A glycine, the one amino acid without a side chain, sits in a loop at this binding site, just after a pair of arginines and just before an isoleucine. It belongs to a GntR family transcriptional regulator from a Saprospiraceae bacterium, and the sequence used here may be a single domain of that protein.

The target: MEFKKSLSIFEQIGMSVQENIINESWKEGDRIPSVREFATNVQVNPNTVMRSYTLLQDMGILENRRGIGFFVANGARSRSIQSRKDQFAEEFLPELFKAIDQLGIGWDELKAYYFHWKNKNNHETQQ

The starting design, a helical minibinder of 74 residues: DEEEEKEFKAFLEGLNAEELIDQILDLKAELNYLEKEVKENGGDGKKYYENRADEVRENIATAKIYLIKRLKEQ

Computed backbone of the complex, before any changes:
Amino acid sequence: MEFKKSLSIFEQIGMSVQENIINESWKEGDRIPSVREFATNVQVNPNTVMRSYTLLQDMGILENRRGIGFFVANGARSRSIQSRKDQFAEEFLPELFKAIDQLGIGWDELKAYYFHWKNKNNHETQQ
Amino acid sequence: DEEEEKEFKAFLEGLNAEELIDQILDLKAELNYLEKEVKENGGDGKKYYENRADEVRENIATAKIYLIKRLKEQ
């Protein structure tokens, strides 16, 4: 069984933009870094950044105001969250389901694992 | 269209000389991408990128006019 394949730089740029929108570092209506600024900050070819921004525009996550720059589109956060949920369900959940079937983990045991993890993270974030 | 052009010119009016230089550099990076796409595409795709490149060239020319005005006012 493979780990998740290494994503292309183009895909990783798109994920990074969506993460900033989801965590509200970039709010809807905000101007985001220019292609040139972003490319400089992450040390990639500006054309790769432009491809990522163009795809995100096609997805309704970014809006280009020509001559000015790219902006977080209205509804972008909701669309970005849904995109991440769809990816989670398609790419991660099947591997999870295979593993719990192979190990004979039932729903009650899985629930217990979840609450243990959740309690541990709450205490560790305090410490 | 006329609304987009009005918005663009209002945006440029609010920029100082340094910001105008940065905007022109950003537009040139966009143009470089579009010119590459023109070479890589044919048919309707080529025409799409050509039209986008022409628009960006016009925007660069406009931004340069604002830069020259700003420098003369300094």

The glycine is the target's G67, and the site extends from its loop across nearby strands and helices. Every structure here is a prediction, and every verdict on binding is computed from such structures, not measured. Mutations are always in the binder, and each candidate is compared with the working design, the best one so far.

Q: What happens with E7D+Y33H?

A: Predicted affinity falls sharply. E7, in the binder's first helix, forms a salt bridge with the target's R65 and rests against I68, while Y33, in the second helix, lies on the target's N47, M50 and R51. Both replacements are smaller and may fall short of these partners, but the candidate has no reliable pose, and we cannot apportion the blame.

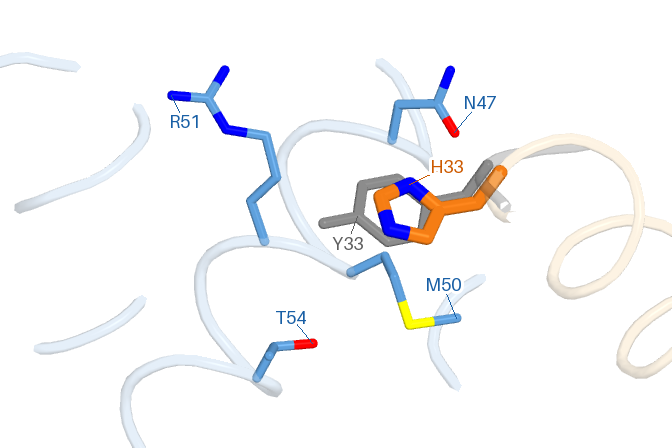
Y33H beside the target's N47, M50, R51 and T54, with the old side chain gray, the new one orange and target residues blue. Throughout, dashed lines are the polar contacts of just the one model drawn; the text counts only contacts that most of the models share.

Q: What does A29I do in the second helix?

A: It ranks about the same, so A29 stays. Alanine only grazes the target's R36 and N47, whereas isoleucine packs against R36 and P46. Meanwhile the binder's D26 stops packing on the target's S34, so one contact may simply be traded for another.

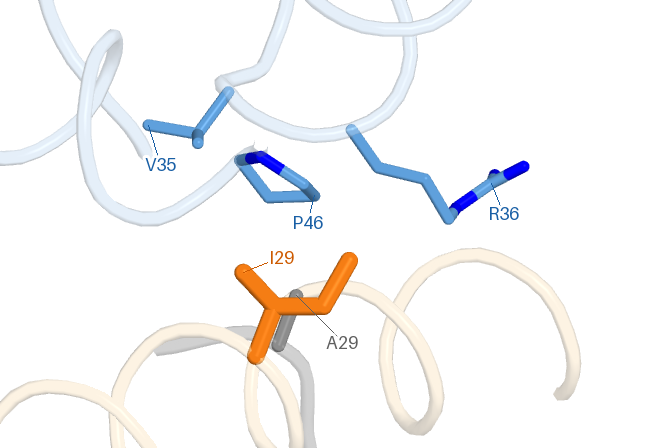
A29I with the target's V35, R36 and P46.

Q: How does Y33R fare?

A: It is predicted to impair binding severely. The ring that covers the target's N47, M50 and R51 is gone, and no dependable complex emerges. A flexible, positive side chain is probably a poor substitute beside R51, which is itself positive.

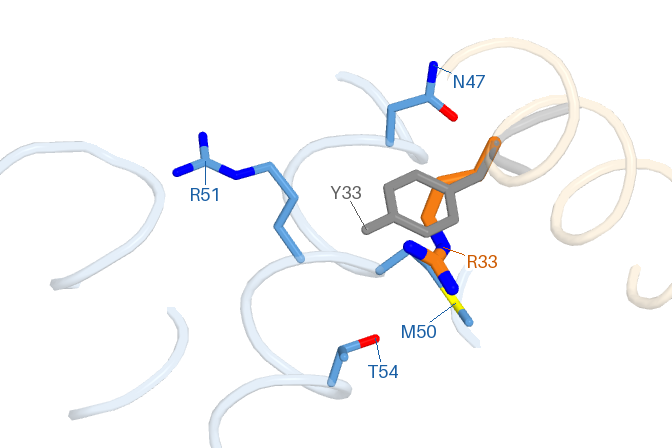
Y33R, overlaid on the earlier design's pose, with the target's N47, M50, R51 and T54.

Q: What about D26E, which adds one methylene?

A: The predicted loss is large. D26, in the second helix, hydrogen-bonds to the target's S34 and forms a salt bridge with R36. Glutamate keeps the S34 bond, but trades the bridge for packing on R36 and a hydrogen bond to its backbone; the binder's Y33 also slips off N47. Aspartate's length seems to suit this spot, though these shifts hardly explain so large a drop.

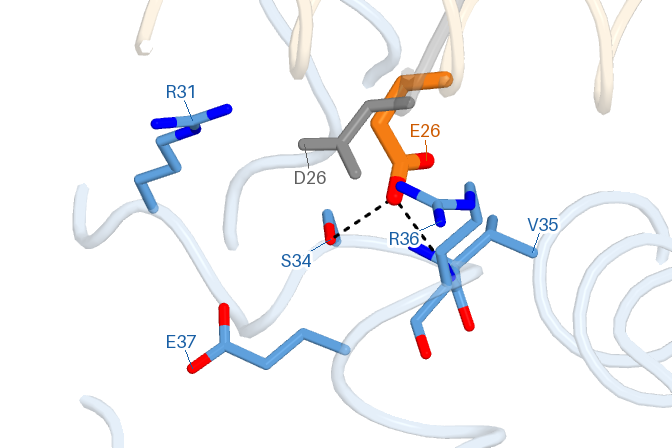
D26E among the target's R31, S34, V35, R36 and E37.

Q: Where does E7R+D22S leave us?

A: With a candidate expected to be a much weaker binder. E7 pairs with the target's R65, and D22, in the second helix, with the target's R36. Both acids disappear, and a positive charge is introduced near R65. Either change could explain why the model cannot place this binder with confidence.

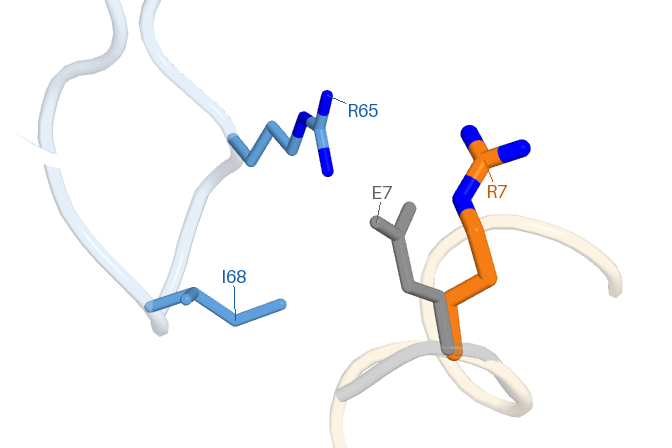
E7R, superimposed on the earlier design's pose, with the target's R65 and I68.

Q: And Q23M+N32Y, both in the second helix?

A: This ranks far worse. Q23 hydrogen-bonds to the target's R31 and to the backbone of G67 and I68, which methionine cannot reproduce. N32 only brushes the target's N47, and tyrosine adds considerable bulk there. Without a trustworthy pose, the two effects stay entangled.

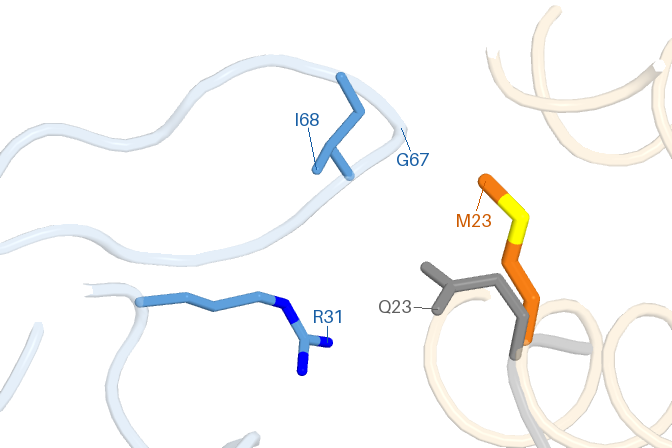
Q23M facing the target's R31, G67 and I68.

Q: What comes of Q23I+K36L?

A: Predicted affinity falls. Isoleucine has no polar group to offer, and barely reaches the target's R31, G67 and I68. The binder's position 36, in the second helix, skims the target's N47 as either lysine or leucine. The lost hydrogen bonds are the likelier cause, although neither mutation is tested alone.

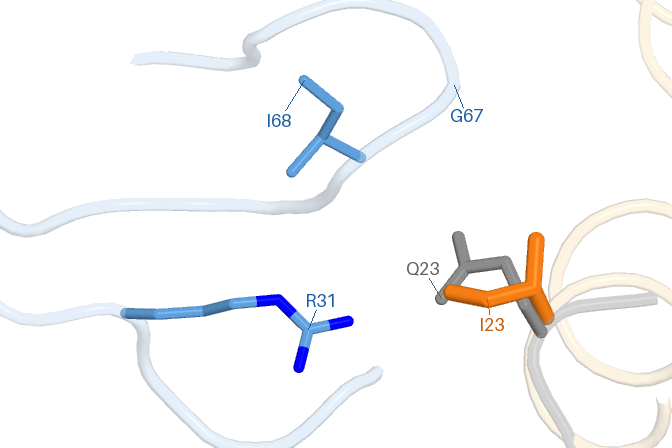
Q23I near the target's R31, G67 and I68.

Q: How does the model judge L27D+Y33L?

A: As a large predicted loss. L27, in the second helix, packs against the target's G67, and an acid there might have to shed its water with no charge to compensate. Leucine at position 33 remains hydrophobic but lacks the broad ring that lies on the target's M50. The pose is too uncertain to show which matters more.

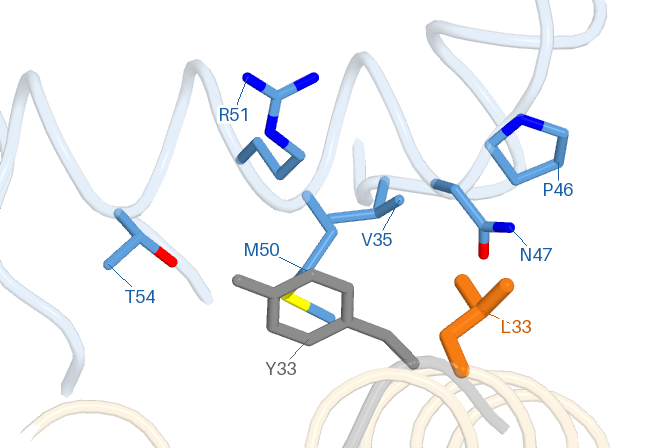
Y33L with the target's V35, P46, N47, M50, R51 and T54.

Q: What if the mutation is D22E?

A: Predicted affinity is essentially unchanged, and the working design stands. Glutamate makes the same salt bridge with the target's R36 that aspartate does. Compare D26E: two acids can share a partner and still differ greatly in their tolerance for extra length.

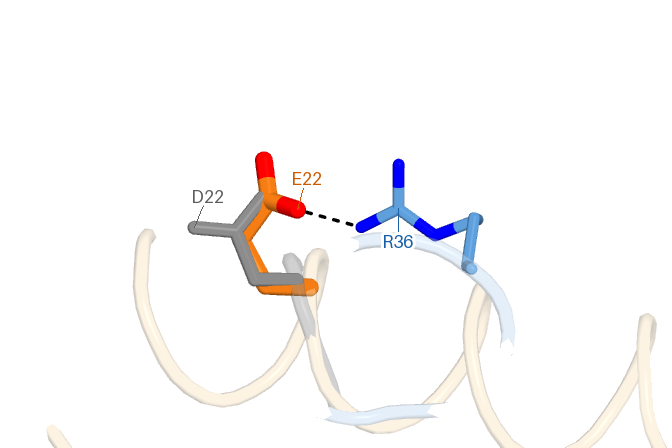
D22E and the target's R36.

Q: What should we expect from F11L+L27Q?

A: A much weaker binder, according to the prediction. F11, in the first helix, packs on the target's I68, and L27 on the neighboring G67. Shrinking one and making the other polar plausibly loosens the hydrophobic cover over this loop, though no reliable structure is available to confirm it.

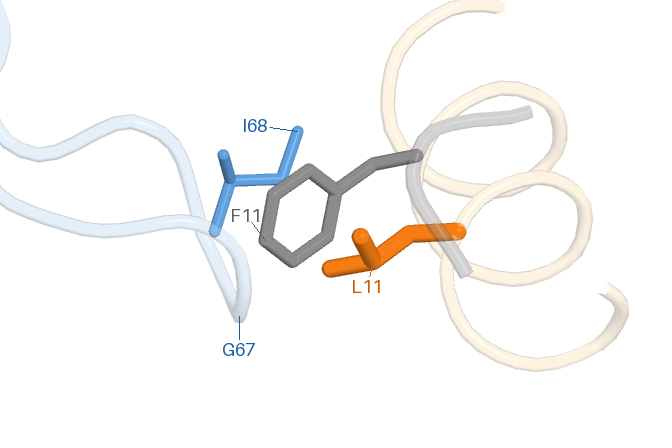
F11L beside the target's G67 and I68.

Q: What is the effect of F8S?

A: Predicted affinity drops steeply. F8, in the first helix, lies against the target's G67, and with serine there the model finds no convincing placement. Glycine leaves its backbone exposed, so a large, flat ring can probably approach closely and cover a surface that serine cannot.

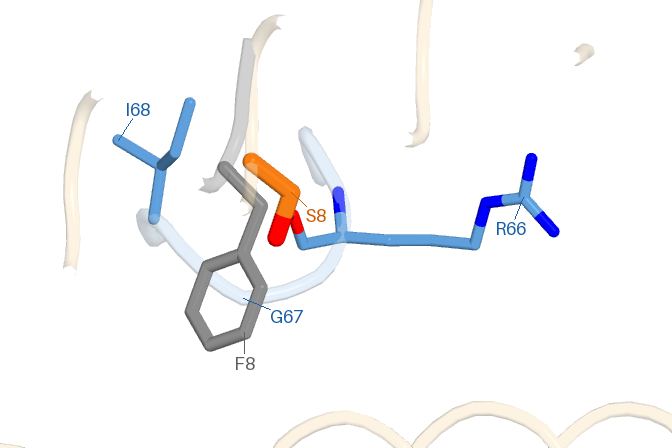
F8S with the target's R66, G67 and I68.

Q: How about F11E+D22S?

A: The pair ranks far worse. An acid replaces the ring against the target's I68, and serine removes the salt bridge to the target's R36. The complex is no longer predicted with confidence, and this candidate alone cannot tell us which change is responsible.

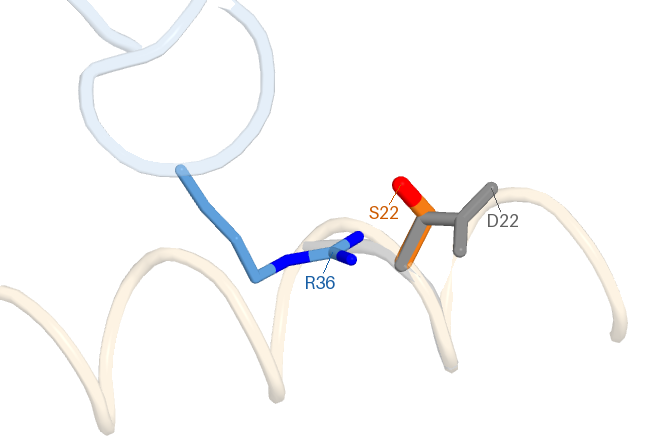
D22S, laid over the earlier design's pose, with the target's R36.

Q: What happens with F8S+E30W?

A: It is predicted to impair binding, though less than F8S alone. S8 makes only glancing contact with the target's loop. In the second helix, E30 packs on the target's M50, while tryptophan also reaches T54, N64 and F70. The binder's Y33 shifts onto T54 and away from N47 and R51. The larger ring seems to repair part of the damage, but E30W is never tried by itself.

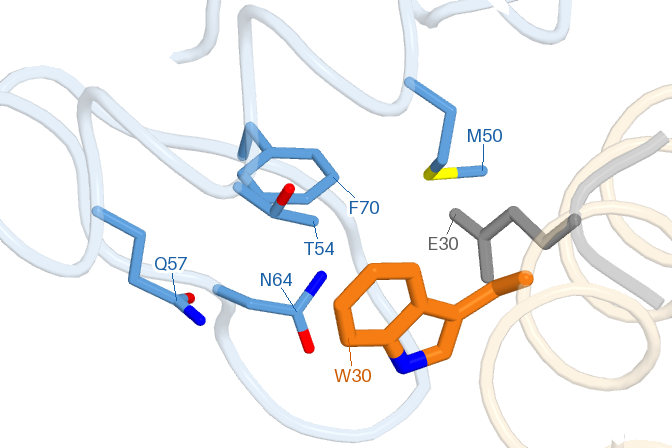
E30W among the target's M50, T54, Q57, N64 and F70.

Q: Where does Y33K+N59F land?

A: It ranks far worse, with no credible pose. Like arginine, lysine swaps the ring at position 33 for a positive charge near the target's R51, which may be enough. N59, in the third helix, only lightly touches the target's R66 and G67, and the contribution of phenylalanine there is unknown.

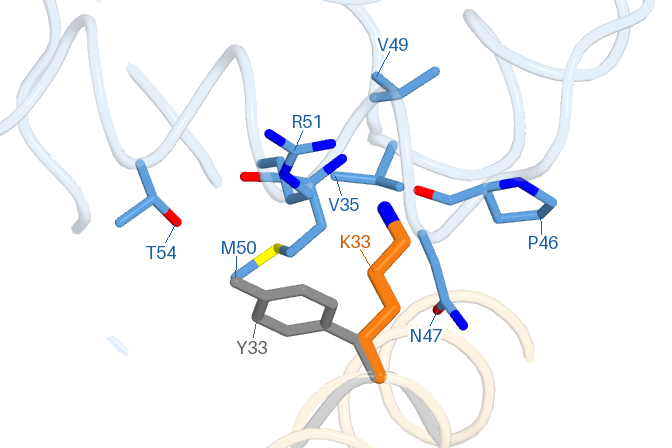
Y33K, placed on the earlier design's pose, with the target's V35, P46, N47, V49, M50, R51 and T54.

Q: What does F11E do on its own?

A: It brings a large predicted loss. Packing between F11 and the target's I68 is given up, and the model cannot settle on a complex. A carboxylate presumably suits that hydrocarbon surface poorly. This mutation could therefore account for the F11E+D22S result without any help from the serine.

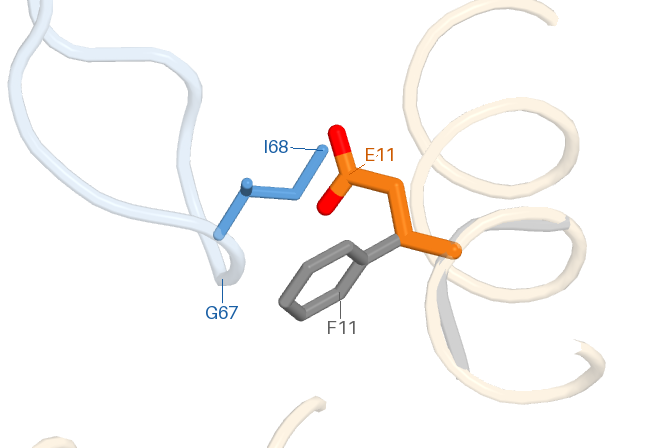
F11E, overlaid on the earlier design's pose, with the target's G67 and I68.

Q: And E7H+L27V?

A: The candidate is expected to be a weaker binder. Histidine loses the salt bridge to the target's R65 and scarcely meets I68, while valine still packs on G67. The binder's E55 also loses its bridge to the target's R66. New contacts, from the binder's E5 and N59 to R66 and from Y33 to N47, apparently do not make up for the missing charge pairs.

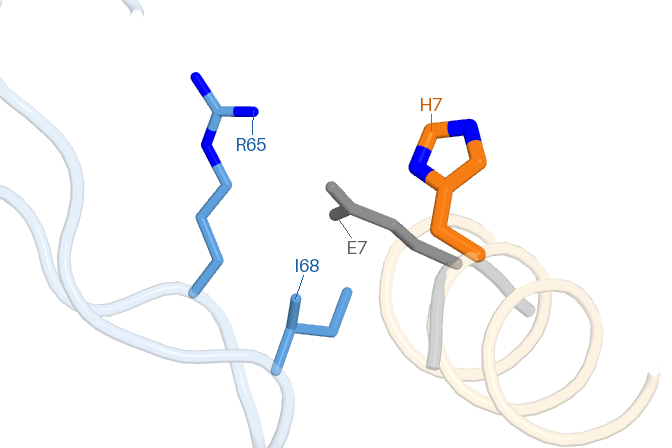
E7H with the target's R65 and I68.

Q: What does R52Q do in the third helix?

A: Predicted affinity rises, and this becomes the working design. The binder's R52 sits close to the target's R66, positive against positive. Glutamine makes no lasting contact with the target, so the benefit probably comes from relieving repulsion. The binder's Y33 also gains a backbone hydrogen bond to the target's N47.

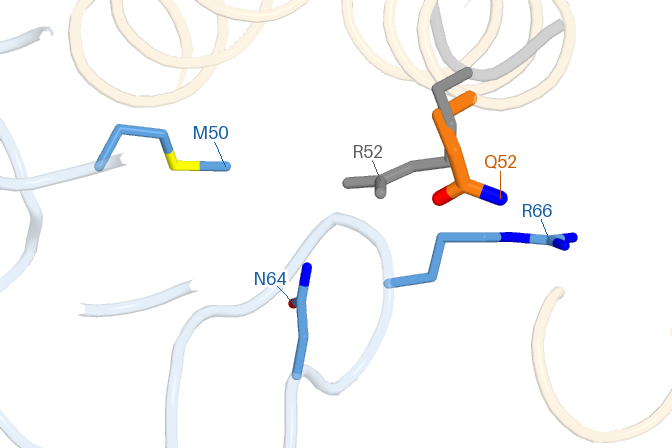
R52Q near the target's M50, N64 and R66.

Q: With Q52 in place, how does D22N+L34Y fare?

A: It is predicted to improve binding, and both mutations join the working design. N22 keeps hold of the target's R36 through a hydrogen bond in place of the salt bridge. Also in the second helix, the binder's L34 has no steady partner, but tyrosine packs on the target's M50. That added surface is an appealing explanation, yet neither mutation is isolated.

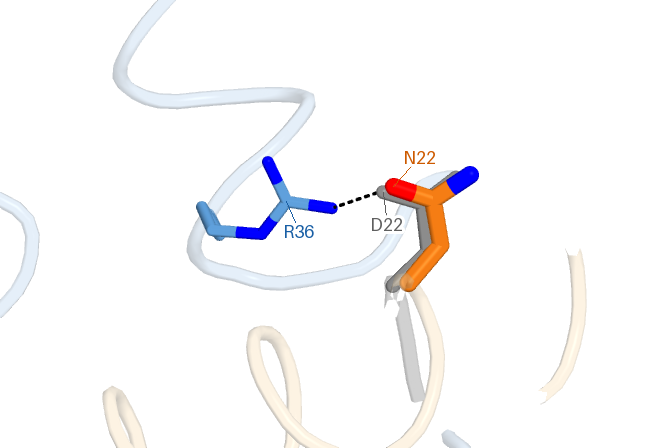
D22N facing the target's R36.

Q: What about Q23N+N59V?

A: It ranks about level, so neither mutation is kept. The shorter N23 loses glutamine's hydrogen bonds and just skirts the target's G67 and I68. N59, which in the working design hydrogen-bonds to the target's R66 and packs on G67, becomes a valine that packs on both. The contacts do not explain why losing these bonds costs so little, but they caution against calling Q23 indispensable.

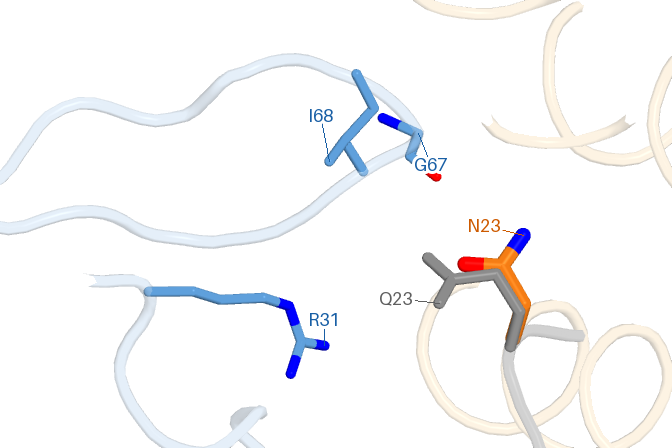
Q23N with the target's R31, G67 and I68.

The best design overall carries D22N+L34Y+R52Q. It ranks far better than the start, and its interface is predicted with confidence.

Its sequence: DEEEEKEFKAFLEGLNAEELINQILDLKAELNYYEKEVKENGGDGKKYYENQADEVRENIATAKIYLIKRLKEQ

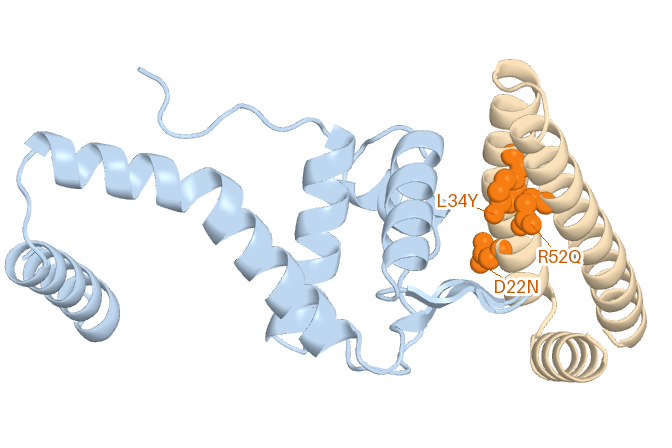
The final complex, with the target pale blue, the binder pale orange and the side chains that differ from the start as orange spheres.

So what does this target want? At its G67 and I68, the predictions favor hydrophobic cover, above all from the binder's F8 and F11, with L27 alongside. Over the target's N47, M50 and R51 they favor the ring of Y33. The binder's Y34 adds packing on M50, though its benefit is seen only together with N22.

Around the target's arginines, the predictions favor acids and neutral hydrogen-bonding groups. The binder's short D26 serves the target's S34 and R36, E7 pairs with R65, and in the final model E58 pairs with R66. Position 22 accepts aspartate, glutamate or asparagine. Q23 bonds to the target's R31 and the loop backbone, although asparagine is tolerated in company with V59.

The predictions argue against a small polar residue at binder position 8, an acid at 11, a longer acid at 26, and a positive charge at 33 or 52. Cover the glycine loop and the methionine, and keep positive side chains away from the target's arginines.